An acidic surface interrupted by nonpolar side chains sets a binder two competing tasks: it must cover the hydrophobic groups without stripping water from carboxylates that it cannot supply with partners. The site considered here, on a YqaI-like protein from Paenibacillaceae, posed this problem to a nanobody (VHH).

The target sequence, possibly a single domain of the protein, was: MSVKIAIVEKKLSGEMKTIHEAIWNDTQISALDHANYLLVDGQEYEMLEGRLNVNSGLLEILVAAVIEDRETNKTEAD

The starting nanobody was: DVQLVESGGGLVQAGGSLRLSCAASGFTSDNYSSYWGRQAPGKGREWVSGIYFPGGRIAYASSVKGRFTISRDNAKNTLYLQMNNLKPEDTALYYCARREKPPGSRFATEYWGQGTQVTVSS

This is the structural model for those sequences.
Amino acid sequence: MSVKIAIVEKKLSGEMKTIHEAIWNDTQISALDHANYLLVDGQEYEMLEGRLNVNSGLLEILVAAVIEDRETNKTEAD
Amino acid sequence: DVQLVESGGGLVQAGGSLRLSCAASGFTSDNYSSYWGRQAPGKGREWVSGIYFPGGRIAYASSVKGRFTISRDNAKNTLYLQMNNLKPEDTALYYCARREKPPGSRFATEYWGQGTQVTVSS
């Protein structure tokens, strides 16, 4: 089974931007249960919600960027 | 019953410093990320800095990097933002936010505080 997906960035400003589109199989969809983040072109995003368009069959995965303006990451002591 | 309460805002002259606090209560998950955002009058919300699960990775917006420092005290359930060399363009309502995944969910739930006002005069 395959599903059309779009990864849609929800910016803090309220703007929505599609950052990736693909057709995924069941294994790829199931992998979402094991991910804390999605990587798109080397940038990390947290998953916020899924929206299924029943007319088109498109599954939108709404995400928020870990770094909106792509600054370098630093780790504070764990 | 979850709550995020910001404090530490105020009026400060350009070049000055403030330390913001965000006290968290009622949260039960260890799987969470926290961040500071801000909103100036008549403008959209802007992400400022965050500490992200797993591993406590820290990130800053380019506009504040080198001037602001995010930290947390897990024993006090408190997130901090040390703001140095403040500029008039830093004037905004500063709010903390927390994203956590409930057990059995692939999606994060986002919680926000009401904010604390920072006003920087020239």

All structures and effects described below were predicted by computation, and none was confirmed by experiment. Residues are numbered sequentially along each chain, not by an antibody scheme.

In the starting model, the nanobody's binding loops, CDR1 to CDR3, met the target strand spanning Glu44 to Gly50 and the loops carrying Tyr37 and Val66, while its framework covered target Leu12. Each variant was made from, and compared with, the best design so far, termed the template. All replacements were in the nanobody.

## Variant 1

Ala108Trp enlarged a CDR3 residue whose backbone was hydrogen-bonded to that of target Met47. The replacement was predicted to weaken binding, and no reliable binding geometry emerged. The indole was apparently not accommodated in this sequence context.

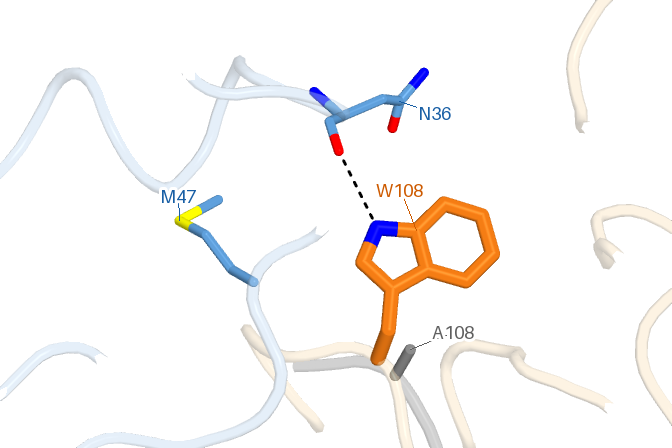
Ala108Trp, with the old side chain in gray, the new one in orange, and target Asn36 and Met47 in blue. Throughout, dashed lines are the polar contacts of just the one model drawn; the discussion ignores those that don't recur across predictions.

## Variant 2

Lys101Tyr replaced a CDR3 lysine that donated a hydrogen bond to the backbone of target Ala35. The modelled interaction became weaker, and the complex was poorly defined. A rigid phenol may have been unable to reach the carbonyl as the flexible amine had.

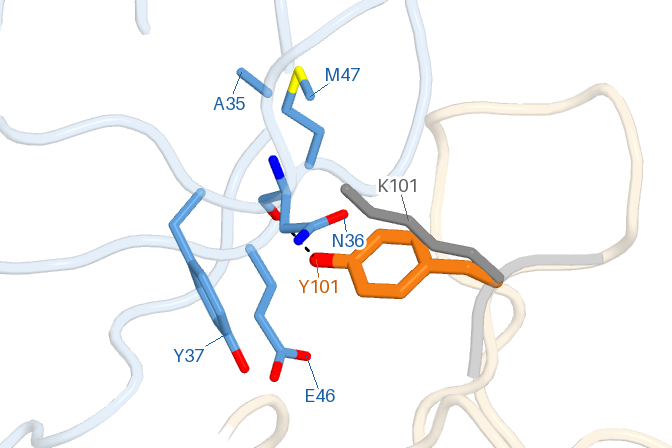
Lys101Tyr beside target Ala35, Asn36 and Tyr37.

## Variant 3

In CDR2, Arg57Thr altered the salt-bridge partner of target Glu44. This was expected to reduce affinity. No new contacts could be assigned, but a short, neutral threonine presumably left the carboxylate uncompensated.

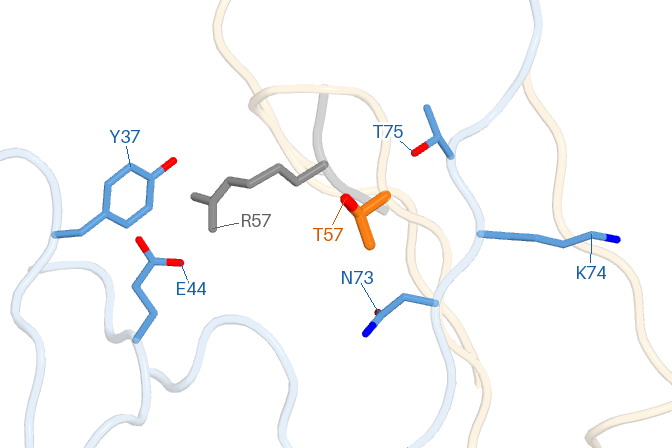
Arg57Thr with target Tyr37, Glu44 and Lys74.

## Variant 4

Ser33Asp was paired with Gly55Leu. Ser33, in CDR1, hydrogen-bonded to target Tyr37 and Glu46, whereas Gly55, in CDR2, only grazed the target's C-terminal tail. The pair was predicted to weaken binding and left the nanobody's placement uncertain. Repulsion between the new aspartate and target Glu46 was a plausible cause, although the leucine may have contributed.

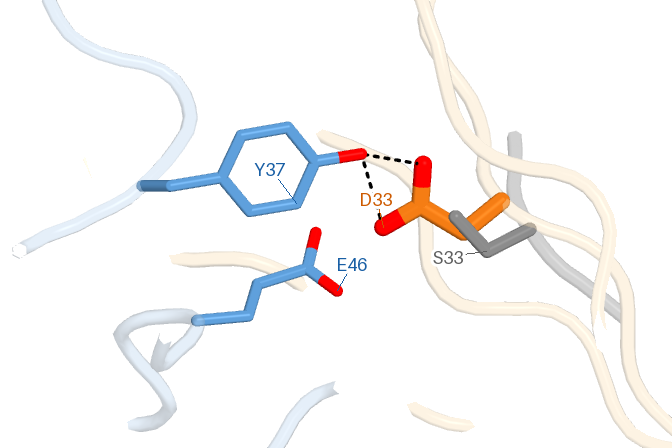
Ser33Asp beside target Tyr37 and Glu46.

## Variant 5

Tyr52Glu removed a CDR2 ring that lay against target Val66 and hydrogen-bonded to its backbone. Predicted binding was essentially unchanged, and the template was kept. The glutamate still touched Val66 but sat near the like charge of target Glu44. New contacts, from binder Arg57 to target Ile67 and from binder Arg99 to the target Ala65 backbone, may have offset that cost.

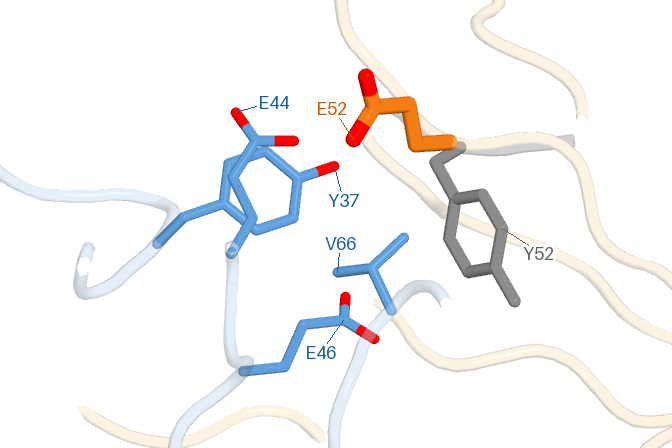
Tyr52Glu among target Tyr37, Glu44 and Val66.

## Variant 6

Ala108Met placed a flexible side chain at the position paired with the backbone of target Met47. The modelled interaction weakened, with no dependable structure to explain why. As with tryptophan, enlarging this residue alone did not help.

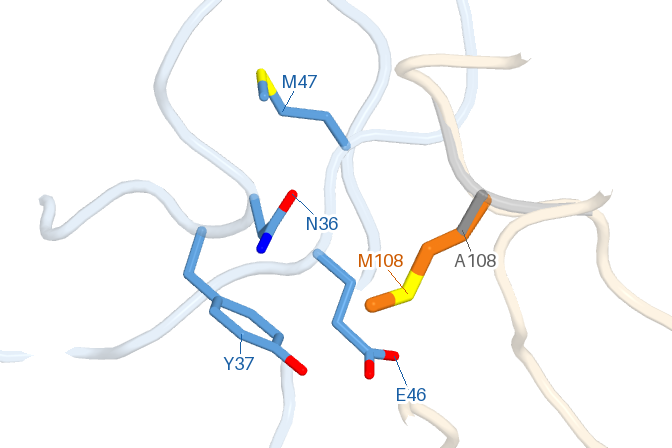
Ala108Met near target Asn36, Tyr37, Glu46 and Met47.

## Variant 7

Phe107Ser removed the CDR3 ring that rested along the target strand from Met47 to Gly50. It was expected to reduce affinity, and the binding mode became uncertain. Serine probably offered too little surface to cover the strand.

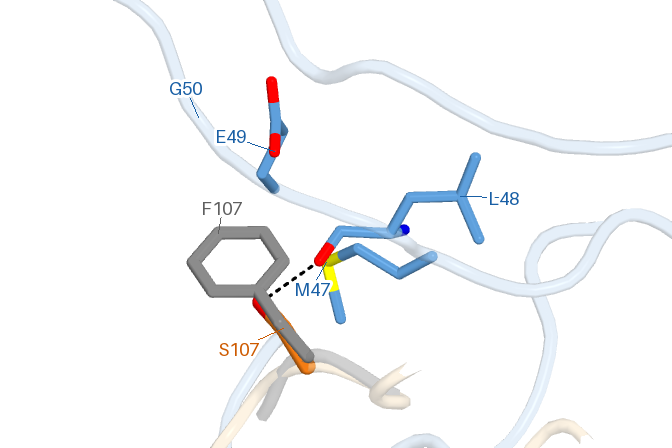
Phe107Ser with target Met47, Leu48, Glu49 and Gly50.

## Variant 8

Phe107His exchanged the same strand-covering phenyl group for an imidazole. Weaker binding was predicted, again without a trustworthy complex. Aromaticity alone seemed insufficient, perhaps because histidine is smaller and more polar.

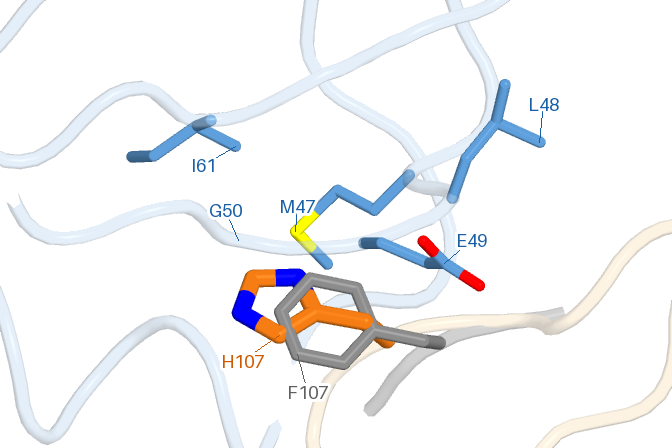
Phe107His with target Met47 to Gly50 and Ile61.

## Variant 9

Tyr52Asn, Pro54Val, Arg57Leu and Arg99His were introduced together. The tyrosine and proline contacted target Val66 and Tyr37, respectively, and the arginines formed salt bridges with target Glu44 and Glu46. The modelled interaction grew weaker and its geometry unreliable. Loss of the arginine charges was a likely contributor, though the effects could not be separated.

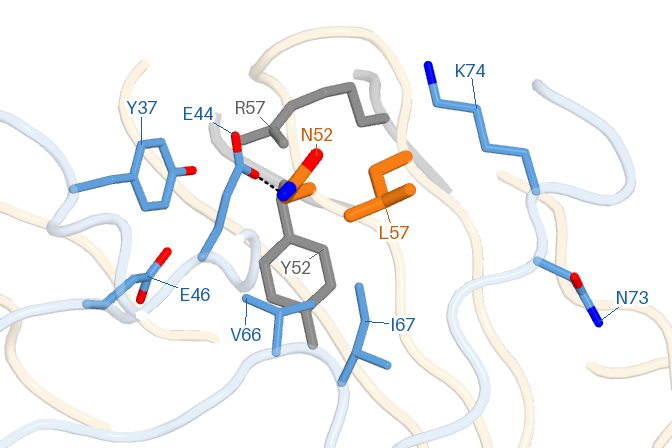
Arg57Leu and Tyr52Asn near target Glu44, Glu46 and Val66.

## Variant 10

Ile58Thr accompanied Arg106Gln. Ile58, in CDR2, made a backbone hydrogen bond with target Lys74 and touched Glu76; Arg106, in CDR3, lay against target Leu32 and formed a salt bridge with Asp33. Expected affinity stayed about level, and neither replacement was retained. The threonine had no persistent contact, while the glutamine hydrogen-bonded to the target Asp33 backbone and touched Met47. This salt bridge therefore appeared replaceable.

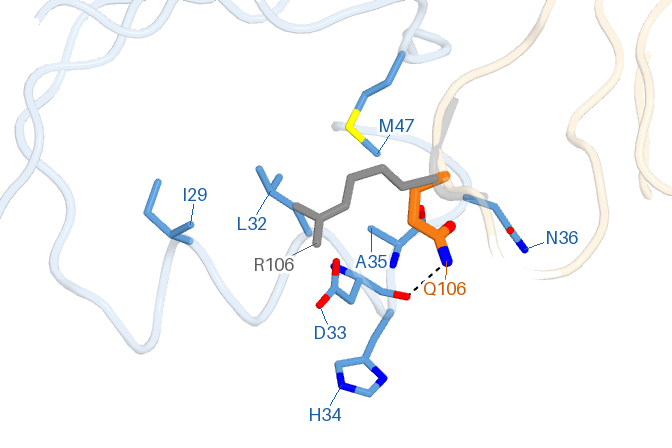
Arg106Gln beside target Leu32, Asp33 and Met47.

## Variant 11

This variant combined Ser33Thr, Ala59Gly, Phe107Trp and Ala108Trp. On the target, the serine had bonded to Tyr37 and Glu46, the CDR2 alanine had touched Ile67, and the CDR3 pair had engaged the strand from Met47 to Gly50. The combination was predicted to strengthen binding greatly and became the template.

Binder Trp107 covered the same stretch of strand. Its neighbour Trp108 kept the backbone bond to target Met47, packed against Asn36, Tyr37, Glu46 and Met47, and hydrogen-bonded to the Asn36 backbone. Binder Thr33 still bonded to target Glu46, binder Asn31 now bonded to target Tyr37, and the glycine scarcely reached Ile67. The added burial plausibly helped, but because Ala108Trp alone had been unfavorable, any benefit from it apparently depended on the accompanying replacements.

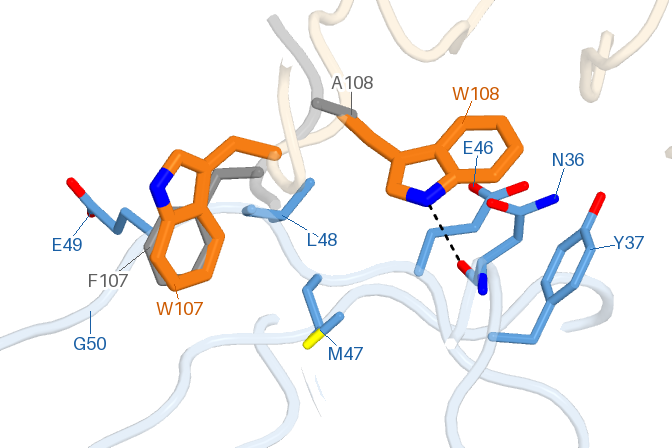
Phe107Trp and Ala108Trp with target Asn36, Tyr37 and Glu46 to Gly50.

## Variant 12

Tyr52Arg, Phe53Leu, Arg99Lys and Arg106Tyr were made in the new template. There, the tyrosine contacted target Tyr37 and Val66, and the phenylalanine brushed Tyr37. Binder Arg99 engaged target Glu46, Ala64 and Ala65, while binder Arg106 met target Leu32 and Asp33. The modelled interaction became much weaker, with no well-defined arrangement. Among several possible causes, lysine may have failed to bridge a carboxylate and a backbone carbonyl as arginine had.

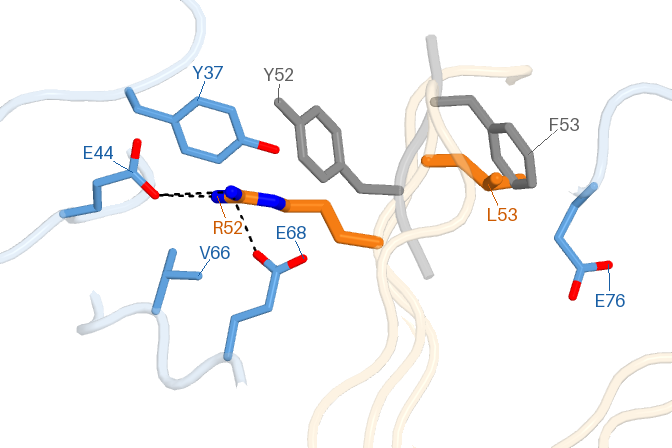
Tyr52Arg and Phe53Leu near target Tyr37, Glu44 and Val66.

## Variant 13

Arg57Tyr and Gly59Thr changed CDR2 residues adjoining target Ile67, the arginine also pairing with target Glu44. Together they were expected to reduce affinity sharply. The tyrosine lay against target Lys74 instead, and the threonine against Ile67. This packing probably could not repay the lost salt bridge, consistent with Arg57Thr.

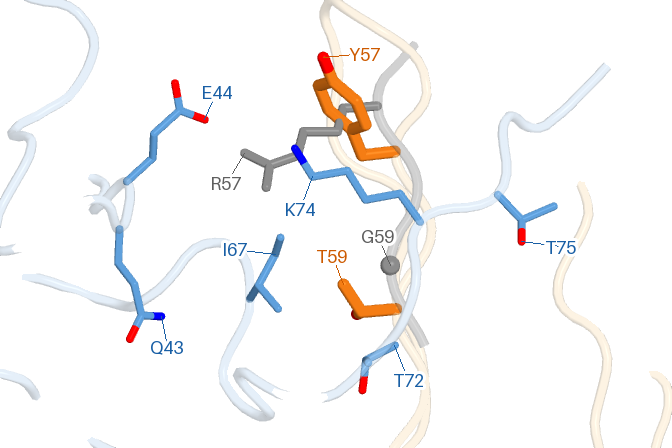
Arg57Tyr and Gly59Thr with target Glu44, Ile67 and Lys74.

## Variant 14

Thr33Ile, Tyr35Phe, Ile58Asp and Gly59Ile spanned CDR1 and CDR2. The threonine had bonded to target Glu46, the tyrosine had covered target Leu12, and the other two had lightly touched target Ile67. Binding was predicted to weaken markedly. Binder Ile33 pressed on target Glu46 and Val66 without a hydrogen bond, and binder Asn31 lost its bond to target Tyr37. The phenylalanine preserved the Leu12 contact, binder Ile59 met Ile67, and the aspartate found no lasting partner. Lost hydrogen bonds and added negative charge may both have mattered.

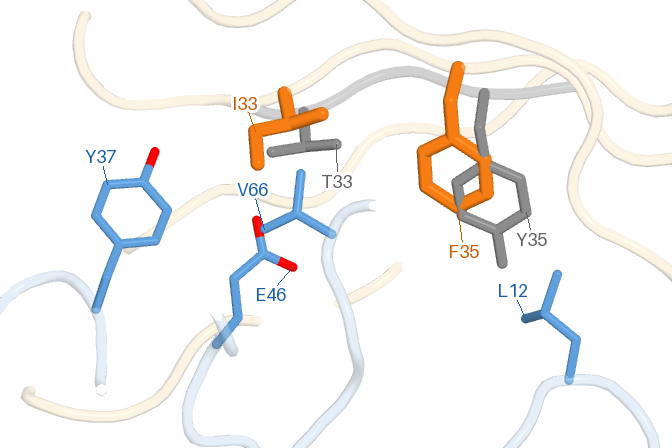
Thr33Ile and Tyr35Phe with target Leu12, Tyr37, Glu46 and Val66.

## Variant 15

Tyr52Asp and Arg106Ile replaced the ring contacting target Tyr37 and Val66 and the arginine engaging target Leu32 and Asp33. The modelled interaction became stronger, and both were carried forward. The aspartate retained contact with Val66, and the isoleucine rested on Asp33. These contacts did not explain the gain, which came despite a lost salt bridge and could not be assigned to either replacement.

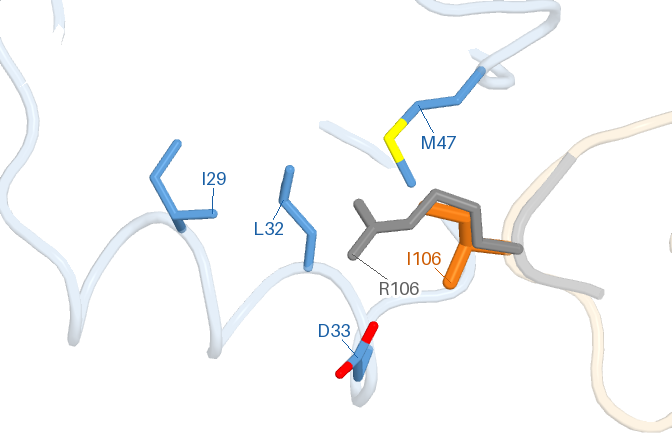
Arg106Ile beside target Ile29, Leu32, Asp33 and Met47.

## Variant 16

Thr109Gln altered a CDR3 residue with no consistent target contact. It was expected to enhance affinity, and this variant became the template. The glutamine likewise had no steady partner, and packing was lost between binder Arg99 and target Glu46 and between binder Lys101 and target Asn36. The contacts offered no explanation, though an indirect effect on loop conformation was conceivable.

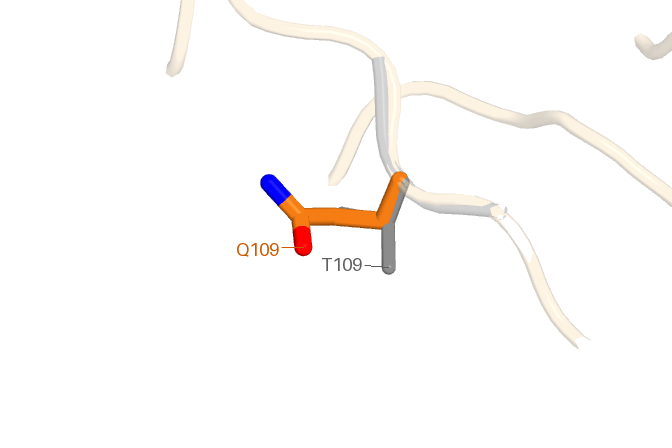
Thr109Gln, with no target residue near enough to be drawn.

## Variant 17

Thr33Ile, now alone, removed the hydroxyl from a residue that bonded to target Glu46 and touched Val66. The replacement was predicted to weaken binding. Isoleucine contacted both residues but could not supply the hydrogen bond, and binder Asn31 again released target Tyr37. Covering a carboxylate with a nonpolar group probably incurred a desolvation penalty.

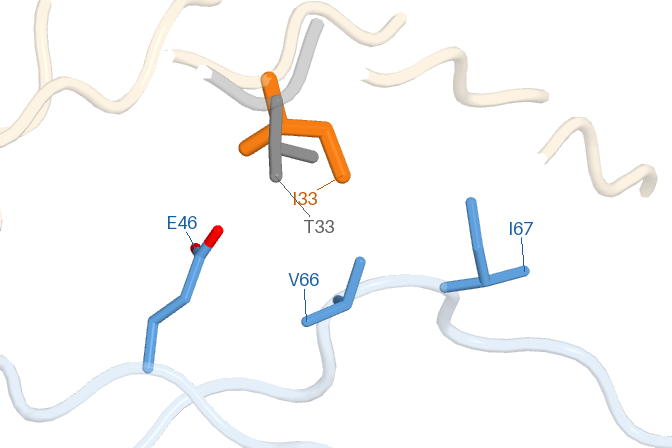
Thr33Ile beside target Glu46, Val66 and Ile67.

## Variant 18

Thr33Glu, Tyr35Ala, Gly59Phe and Trp108Ala changed, respectively, the residues bonding to target Glu46, covering Leu12, skimming Ile67 and lying between Asn36 and Met47. The set was expected to reduce affinity substantially, and no credible complex was obtained. Charge repulsion at Glu46 and the loss of aromatic packing were both reasonable explanations.

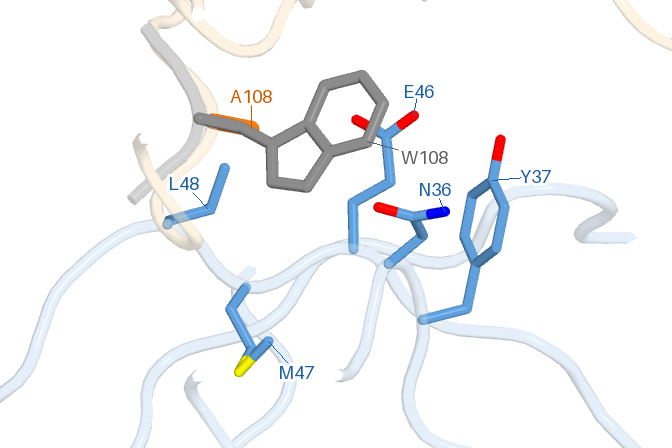
Trp108Ala with target Asn36, Tyr37, Glu46 and Met47.

## The resulting design and the demands of the site

Variant 16 was the best design overall, with far stronger predicted binding than the starting nanobody. It carried Ser33Thr, Tyr52Asp, Ala59Gly, Arg106Ile, Phe107Trp, Ala108Trp and Thr109Gln.

Its sequence was: DVQLVESGGGLVQAGGSLRLSCAASGFTSDNYTSYWGRQAPGKGREWVSGIDFPGGRIGYASSVKGRFTISRDNAKNTLYLQMNNLKPEDTALYYCARREKPPGSIWWQEYWGQGTQVTVSS

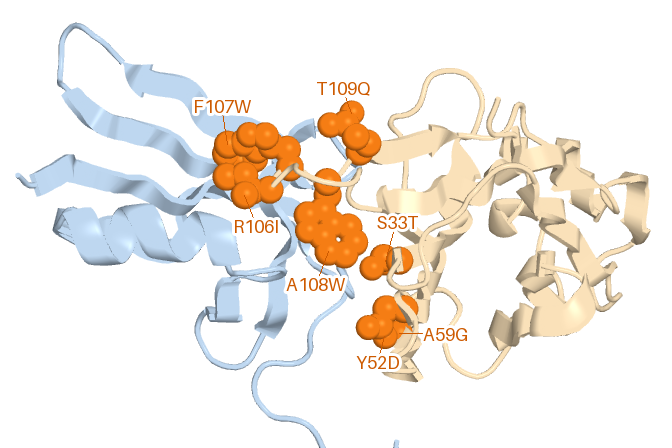
The final complex, with the target in pale blue, the binder in pale orange, and side chains differing from the start as orange spheres.

The predictions favored a binder that gave the strand's glutamates polar partners: arginine at 57 for target Glu44, and arginine at 99 with a small hydroxyl residue at 33 for target Glu46. They also favored a large aromatic residue at 107, over target Met47 to Gly50, and lysine rather than tyrosine at 101. Tryptophan at 108 fitted against target Asn36 and Met47, but was favorable only in a set that included binder Thr33, Gly59 and Trp107. Binder Tyr35, Arg45, Trp47 and Trp112 surrounded target Leu12, although none was varied alone.

Binder positions 52 and 106 were more permissive, with aspartate and isoleucine preferred as a pair, and glutamine at 109 helped without a steady contact. The predictions argued against removing the partner of target Glu44, placing a smaller polar residue at 107, or putting a nonpolar residue at 33; acidic residues at 33, tested only in combinations, also appeared best avoided.